# A nanobody against a clostridial 6-carboxy-5,6,7,8-tetrahydropterin synthase

The surface covered on this *Clostridium* enzyme consists of helical segments and an acidic loop beside them, with aromatic and aliphatic side chains set among the charges. The binder is a 122-residue nanobody (VHH), numbered sequentially rather than by an antibody scheme. All structures and effects on binding described here are predictions, not laboratory measurements.

Target: MNTYYKFKFYINGRHSVTFGTNKSNIHPHTWEVVLIMKTKLDEEVNFTIFEKKLEEYFSNYEGKYLNELDEFIDINPTMENMGKILCEDIKALVDDEVLILKKIEISENPMRTYIIETI

Starting nanobody: QVQLQESGGGLVQAGGSLRLSCAASGSTSSFYLMGWYRQAPGKEREFVATIHLYGRTNYADSVKGRFTISRDNAKNTVYLQMNSLKPEDTAVYYCAVSNVNARPGEGGYDYWGQGTQVTVSS

Computed backbone of the complex, before any changes:
Amino acid sequence: MNTYYKFKFYINGRHSVTFGTNKSNIHPHTWEVVLIMKTKLDEEVNFTIFEKKLEEYFSNYEGKYLNELDEFIDINPTMENMGKILCEDIKALVDDEVLILKKIEISENPMRTYIIETI
Amino acid sequence: QVQLQESGGGLVQAGGSLRLSCAASGSTSSFYLMGWYRQAPGKEREFVATIHLYGRTNYADSVKGRFTISRDNAKNTVYLQMNSLKPEDTAVYYCAVSNVNARPGEGGYDYWGQGTQVTVSS
Repeated sequence: MNTYYKFKFYINGRHSVTFGTNKSNIHPHTWEVVLIMKTKLDEEVNFTIFEKKLEEYFSNYEGKYLNELDEFIDINPTMENMGKILCEDIKALVDDEVLILKKIEISENPMRTYIIETI
Repeated sequence: QVQLQESGGGLVQAGGSLRLSCAASGSTSSFYLMGWYRQAPGKEREFVATIHLYGRTNYADSVKGRFTISRDNAKNTVYLQMNSLKPEDTAVYYCAVSNVNARPGEGGYDYWGQGTQVTVSS
């Protein structure tokens, strides 16, 4: 039996994205970010502390114009690229914890979700 | 009361190496973003490298493959290993730190160091 924990977060922000030579207007989104995690061992997790750590991490994106952030100077701030960056950062954030990130899901509207599964 | 102390600058021959360090004092927590910037005489300060709290890095194209940024969160210290140095790398190097995610450049950082001179002779 495999068991997992799901954590759900929301990021309110703005971005402009480029497709070919066309750059969109700056527009707002509420991105939903879902994290699927499992424990490394059958150990107790202090979820209050861990959830606060994740909230503090996500606060670095909240209310931001993504194109102005360090990671998006040379990278198109698409939902997909945002998801890849979040995946890298959160894998490192939990590396010394009892949790392992298994999957991240990010969406900017209810109809379409980008999914990254870790190995 | 946060203070940044750079070290490791100096004079070096082209092709040589230097390792810069910047230690932050007066803070009890790790900074979200730490970075290195440089300013040559008569030029605007330019981005060199950044490192985020959890290790993600970003580099200026002019230094990719030659410079490596790293950090030690226990010491509140950021490093810049500079290899294959060129005369064009001659500048005053500044470290900068921020408690929040920030755009590269002066306006996005909470604290700046005083700078350390790096001189690369041909």

At the outset, the binder's CDR1 and CDR2 lie against the target's helices around Tyr57 and Asp89, while CDR2 and CDR3 meet its loop around Asp70 and Glu71. Each trial alters the parent, the best design so far.

## 1. Y32K, L33V and P104F

With Y32K and L33V in CDR1 and P104F in CDR3, the design ranks far worse. In the parent, Tyr32 rests on the target's Tyr57 and Asn60, Leu33 grazes its Asp70, and Pro104 lies against its Ile73. The variant has no reliable placement, so the responsible change cannot be identified.

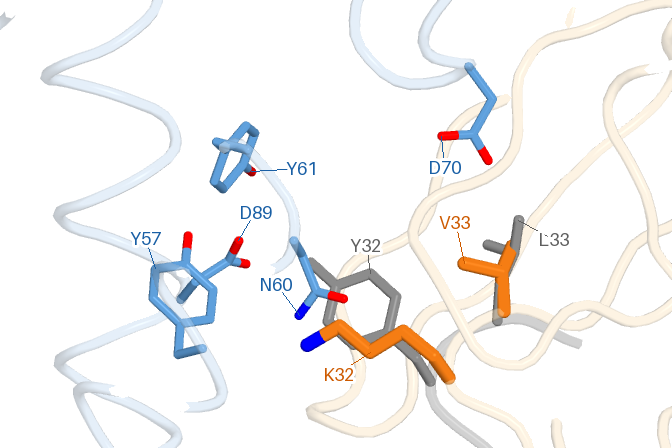
Y32K and L33V near target Tyr57, Asn60 and Asp70, with old side chains gray, new ones orange and target residues blue. Dashes in these pictures mark polar contacts in a single prediction; the discussion ignores those that don't recur across predictions.

## 2. S98A and V100K

S98A and V100K, both in CDR3, improve the modelled interface and are carried forward. Position 98 makes no lasting contact either way. Val100 only brushes the target's Asn60, whereas the longer Lys100 hydrogen-bonds to its Ser59, a plausible source of the gain. The binder's Asn101 adds a backbone hydrogen bond to target Lys64, although its Asn58 loses one to the target's Asp70 backbone.

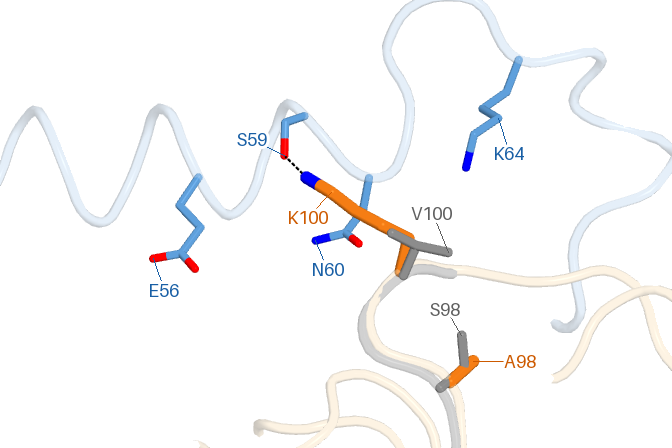
V100K and S98A, with target Glu56, Ser59, Asn60 and Lys64.

## 3. Y32H, R56Y and N101S

Combining Y32H, R56Y and N101S, one in each CDR, ranks far worse and yields no dependable pose. The parent's Arg56 forms salt bridges with target Glu71 and Asp89, which neutral tyrosine cannot reproduce. Its Asn101 hydrogen-bonds to Glu71 and lies against the target's Asn60 and Leu69, which serine may be too short to do. The ring at binder position 32 also shrinks.

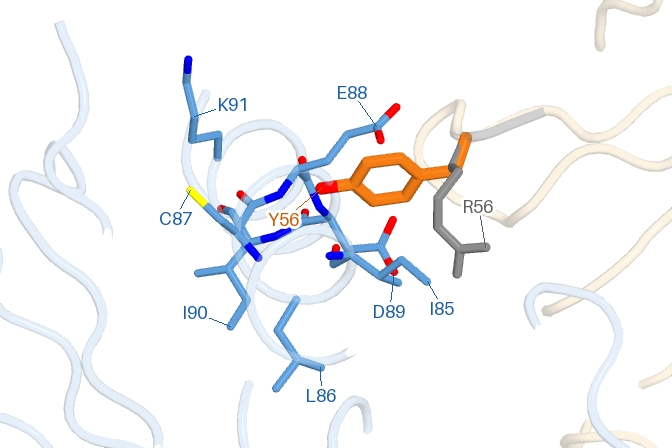
R56Y, laid onto the parent's pose, near target Ile85, Glu88 and Asp89.

## 4. Y32T, L33Y and R56P

The modelled interface deteriorates sharply with Y32T, L33Y and R56P, and the nanobody cannot be placed with confidence. Threonine removes the ring lying on target Tyr57, and tyrosine adds bulk where Leu33 now meets target Asp70. Proline gives up Arg56's salt bridges and constrains the CDR2 backbone. Any of these could be responsible.

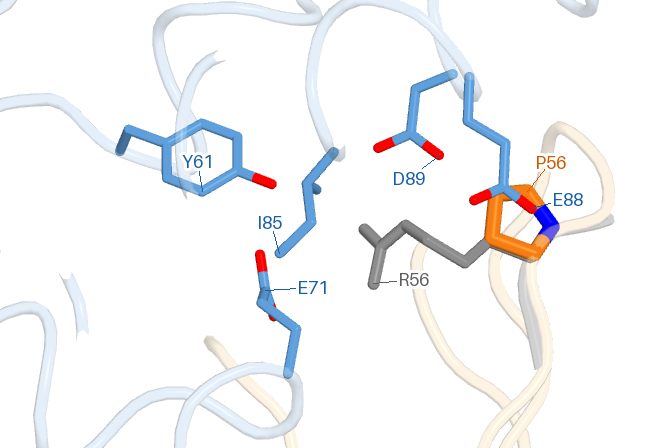
R56P, laid onto the parent's pose, near target Glu71, Ile85 and Asp89.

## 5. N58D and Y109R

N58D in CDR2 with Y109R in CDR3 ranks far worse, again without a credible pose. The parent's Asn58 hydrogen-bonds to the target's Asp70, so aspartate would set like charges side by side. Repulsion is a reasonable inference, but replacing Tyr109, which only skims Asp70, could also disturb CDR3.

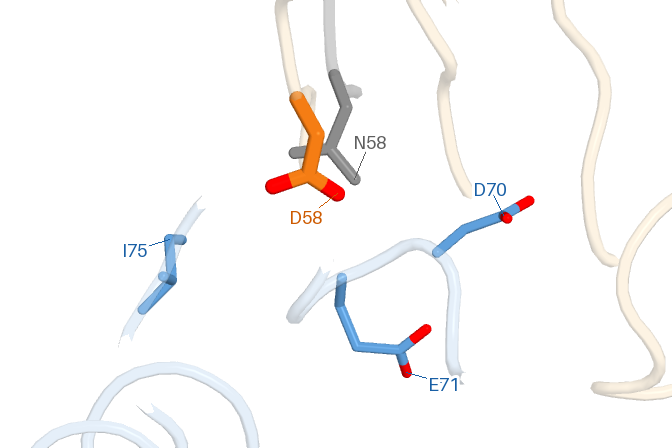
N58D beside target Asp70, Glu71 and Ile75.

## 6. Y32F and R103K

Y32F and R103K leave the ranking about level, and the parent stays. Phe32 covers the target's Tyr57 and Asn60 as tyrosine does, suggesting that the hydroxyl is dispensable. In CDR3, Lys103 preserves both the positive charge and the contact with target Glu68.

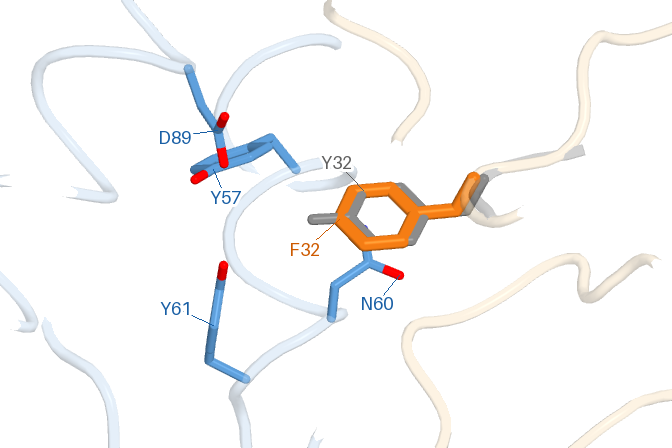
Y32F with target Tyr57, Asn60 and Tyr61.

## 7. Y54N and N101S

The pair Y54N and N101S ranks far worse, with no trustworthy complex. The parent's Tyr54, in CDR2, lies against target Lys53, Tyr57, Ala92 and Leu93, a largely nonpolar patch that a small amide would cover poorly. Serine may again fall short of target Glu71, and the two effects cannot be separated.

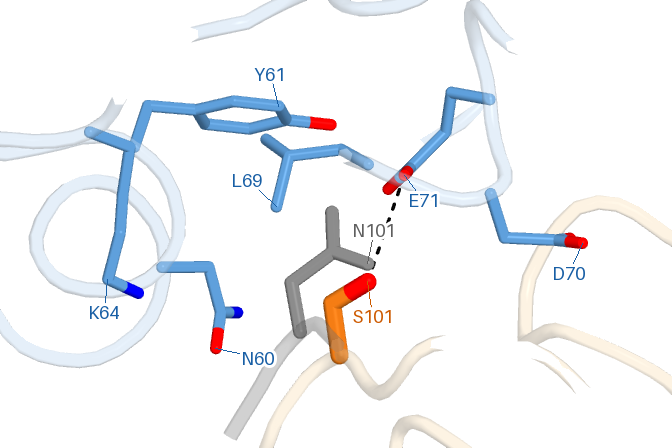
N101S among target Asn60, Lys64, Leu69 and Glu71.

## 8. N58R and P104A

N58R and P104A together rank better and enter the parent. Arg58 replaces asparagine's hydrogen bond with salt bridges to target Asp70 and Asp74, also bonding to the Asp70 backbone and touching Ile73. Ala104 keeps proline's contact with Ile73, adds Asp70, and forms a main-chain hydrogen bond with target Glu68, plausibly because alanine has the amide hydrogen that proline lacks.

Both changes may help, despite some losses: the binder's Tyr32 leaves target Tyr57, and its Ala102 loses a main-chain bond to Asp70. Its Tyr54 trades target Lys53 for Asp89.

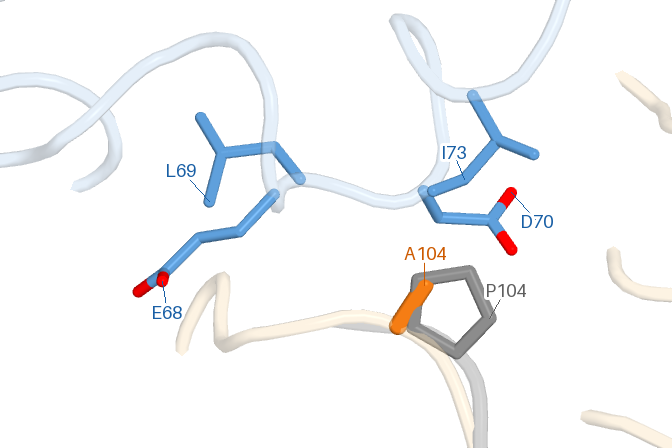
P104A beside target Glu68, Asp70 and Ile73.

## 9. Y54F, N101T and R103Q

With Y54F, N101T and R103Q, the modelled interface deteriorates. All three new residues keep their predecessors' contacts, including the hydrogen bond from position 101 to target Glu71, so these do not explain the result. The binder's Arg56 does lose packing against target Glu71, Glu88 and Asp89, and Gln103 removes a positive charge beside target Glu68.

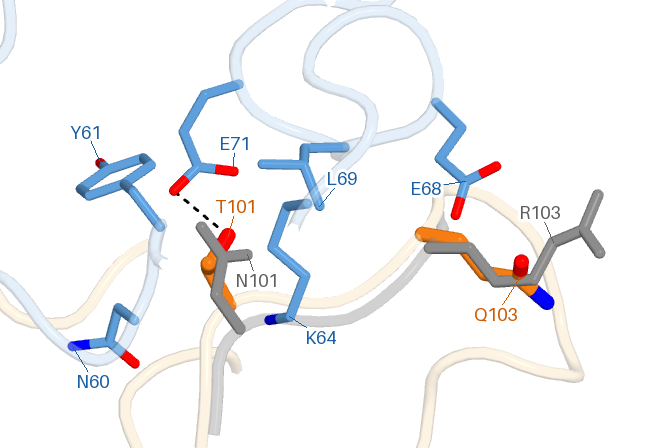
N101T and R103Q near target Asn60, Glu68 and Glu71.

## 10. Y32F, H52Y and N99K

The design carrying Y32F, H52Y and N99K ranks better and becomes the parent. In CDR2, Tyr52 retains histidine's contacts with target Asp70 and Glu71 and adds a hydrogen bond to the Glu71 backbone, probably through its longer reach. Phe32 gives up a hydrogen bond to target Tyr61 but regains Tyr57, and the binder's Ala102 recovers its bond to Asp70. Position 99 has no persistent contact before or after, though lysine's charge may suit the acidic surface. No change can be credited alone.

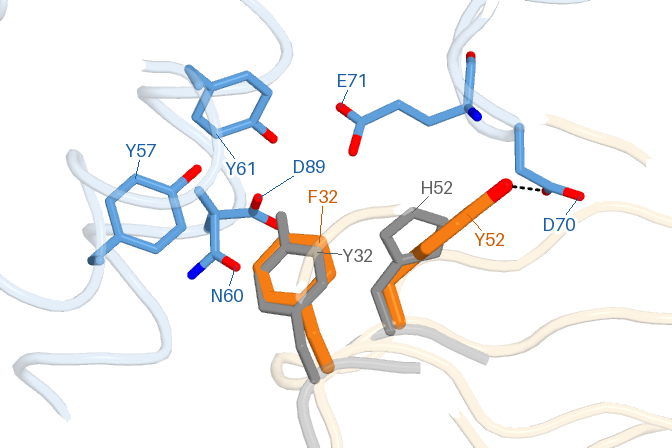
Y32F and H52Y near target Tyr57, Asn60, Asp70 and Glu71.

## 11. Y52T and Y54W

Y52T with Y54W ranks worse. The short Thr52 loses tyrosine's hold on target Asp70 and Glu71, while Trp54 keeps the contacts with target Tyr57, Asp89, Ala92 and Leu93. Position 52 is the likelier cause, although the larger ring might displace neighbours: the binder's Phe32 and Arg56 both lose packing.

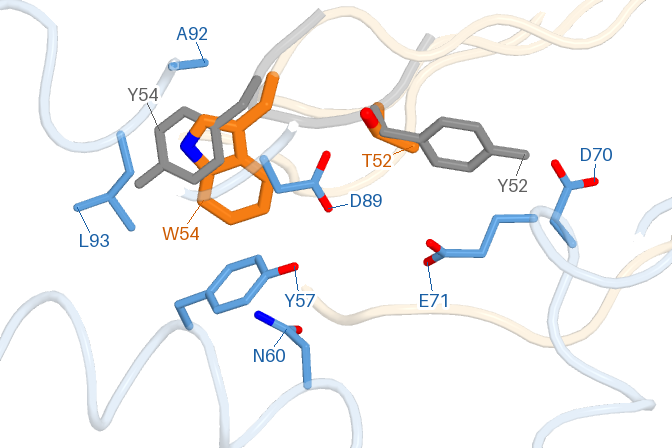
Y54W and Y52T near target Tyr57, Asp70, Glu71 and Leu93.

## 12. R56K and N101F

R56K and N101F rank far worse, leaving the pose unresolved. Lysine keeps the charge but lacks the broad guanidinium group that spans target Glu71 and Asp89. Phenylalanine cannot supply Asn101's side-chain hydrogen bonds and may crowd the space between target Asn60 and Leu69. Either change might suffice.

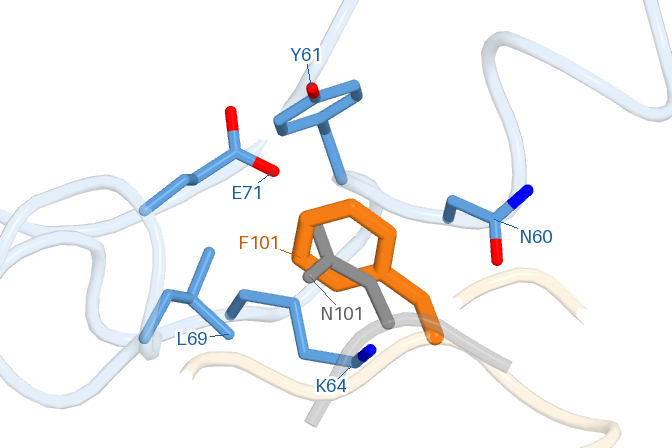
N101F, laid onto the parent's pose, near target Asn60, Leu69 and Glu71.

## 13. R56S and R103H

After R56S and R103H, the modelled interface deteriorates severely and no convincing placement remains. Serine has neither the charge for Arg56's salt bridges nor the length to reach target Ile85 and Glu88. Histidine, mostly neutral, probably also complements target Glu68 less well than Arg103 does.

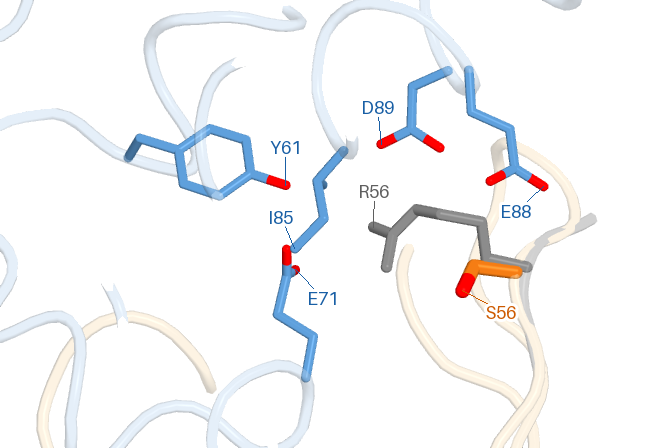
R56S, laid onto the parent's pose, near target Glu71, Ile85 and Asp89.

## 14. F32P and A102D

F32P with A102D ranks far worse, though a pose survives. Pro32 loses phenylalanine's contacts with target Tyr57 and Asn60. Asp102 touches target Lys64 but forfeits alanine's main-chain bond to Asp70, which bonds instead to the binder's Asn101 and Gly105. The missing ring and an extra negative charge near the acidic loop are both plausible causes.

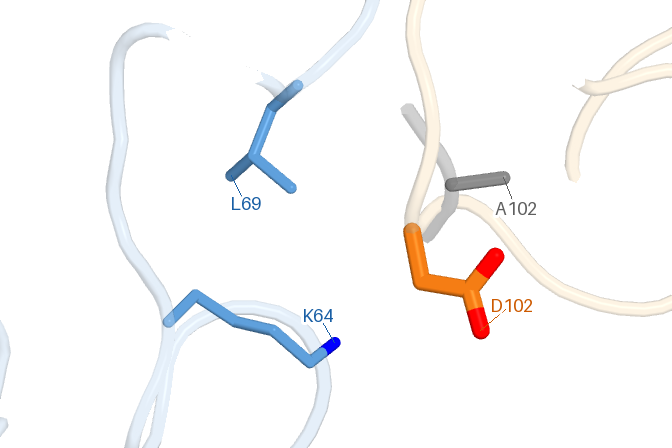
A102D with target Lys64 and Leu69.

## 15. F32H and Y52F

The variant with F32H and Y52F ranks worse. His32 still meets target Asn60 but no longer Tyr57. Phe52 stays against target Asp70 and Glu71 yet hydrogen-bonds to neither, suggesting that the tyrosine hydroxyl matters, although its effect is not isolated.

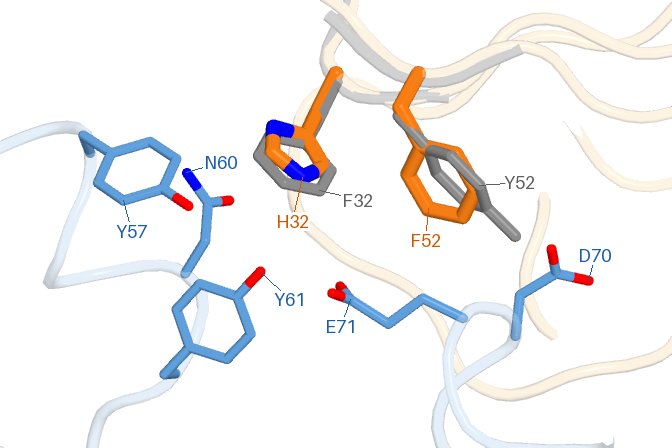
Y52F and F32H near target Tyr57, Asn60, Asp70 and Glu71.

## What the target asks of a binder

The best design comes from trial 10 and carries Y32F, H52Y, N58R, S98A, N99K, V100K and P104A. It ranks far better than the start, with a confidently predicted interface.

Final nanobody: QVQLQESGGGLVQAGGSLRLSCAASGSTSSFFLMGWYRQAPGKEREFVATIYLYGRTRYADSVKGRFTISRDNAKNTVYLQMNSLKPEDTAVYYCAVAKKNARAGEGGYDYWGQGTQVTVSS

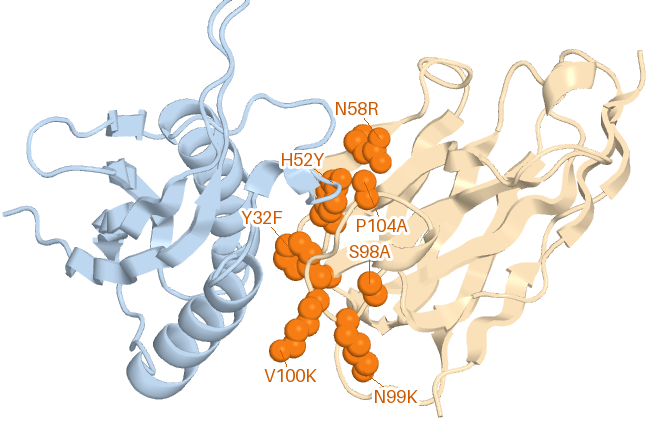
The final complex, with the target pale blue, the binder pale orange and side chains that differ from the start as orange spheres.

Because changes always come in groups, preferences at single positions are inferences. Against the target's acidic residues, the predictions favor arginine at binder position 56, bridging Glu71 and Asp89, and at 58, bridging Asp70 and Asp74. They also favor a long hydrogen-bonding ring, tyrosine, at 52. On the helices they favor aromatic cover: phenylalanine or tyrosine at 32, over target Tyr57 and Asn60, and tyrosine at 54, over Ala92 and Leu93.

In CDR3, they favor asparagine at 101, alanines at 102 and 104 whose backbones pair with the target's loop, and arginine or lysine at 103. They disfavor acidic residues facing that loop, removal of the rings at 32, 52 or 54, and replacement of Arg56, which accompanies loss of the pose in every case tried, even with lysine.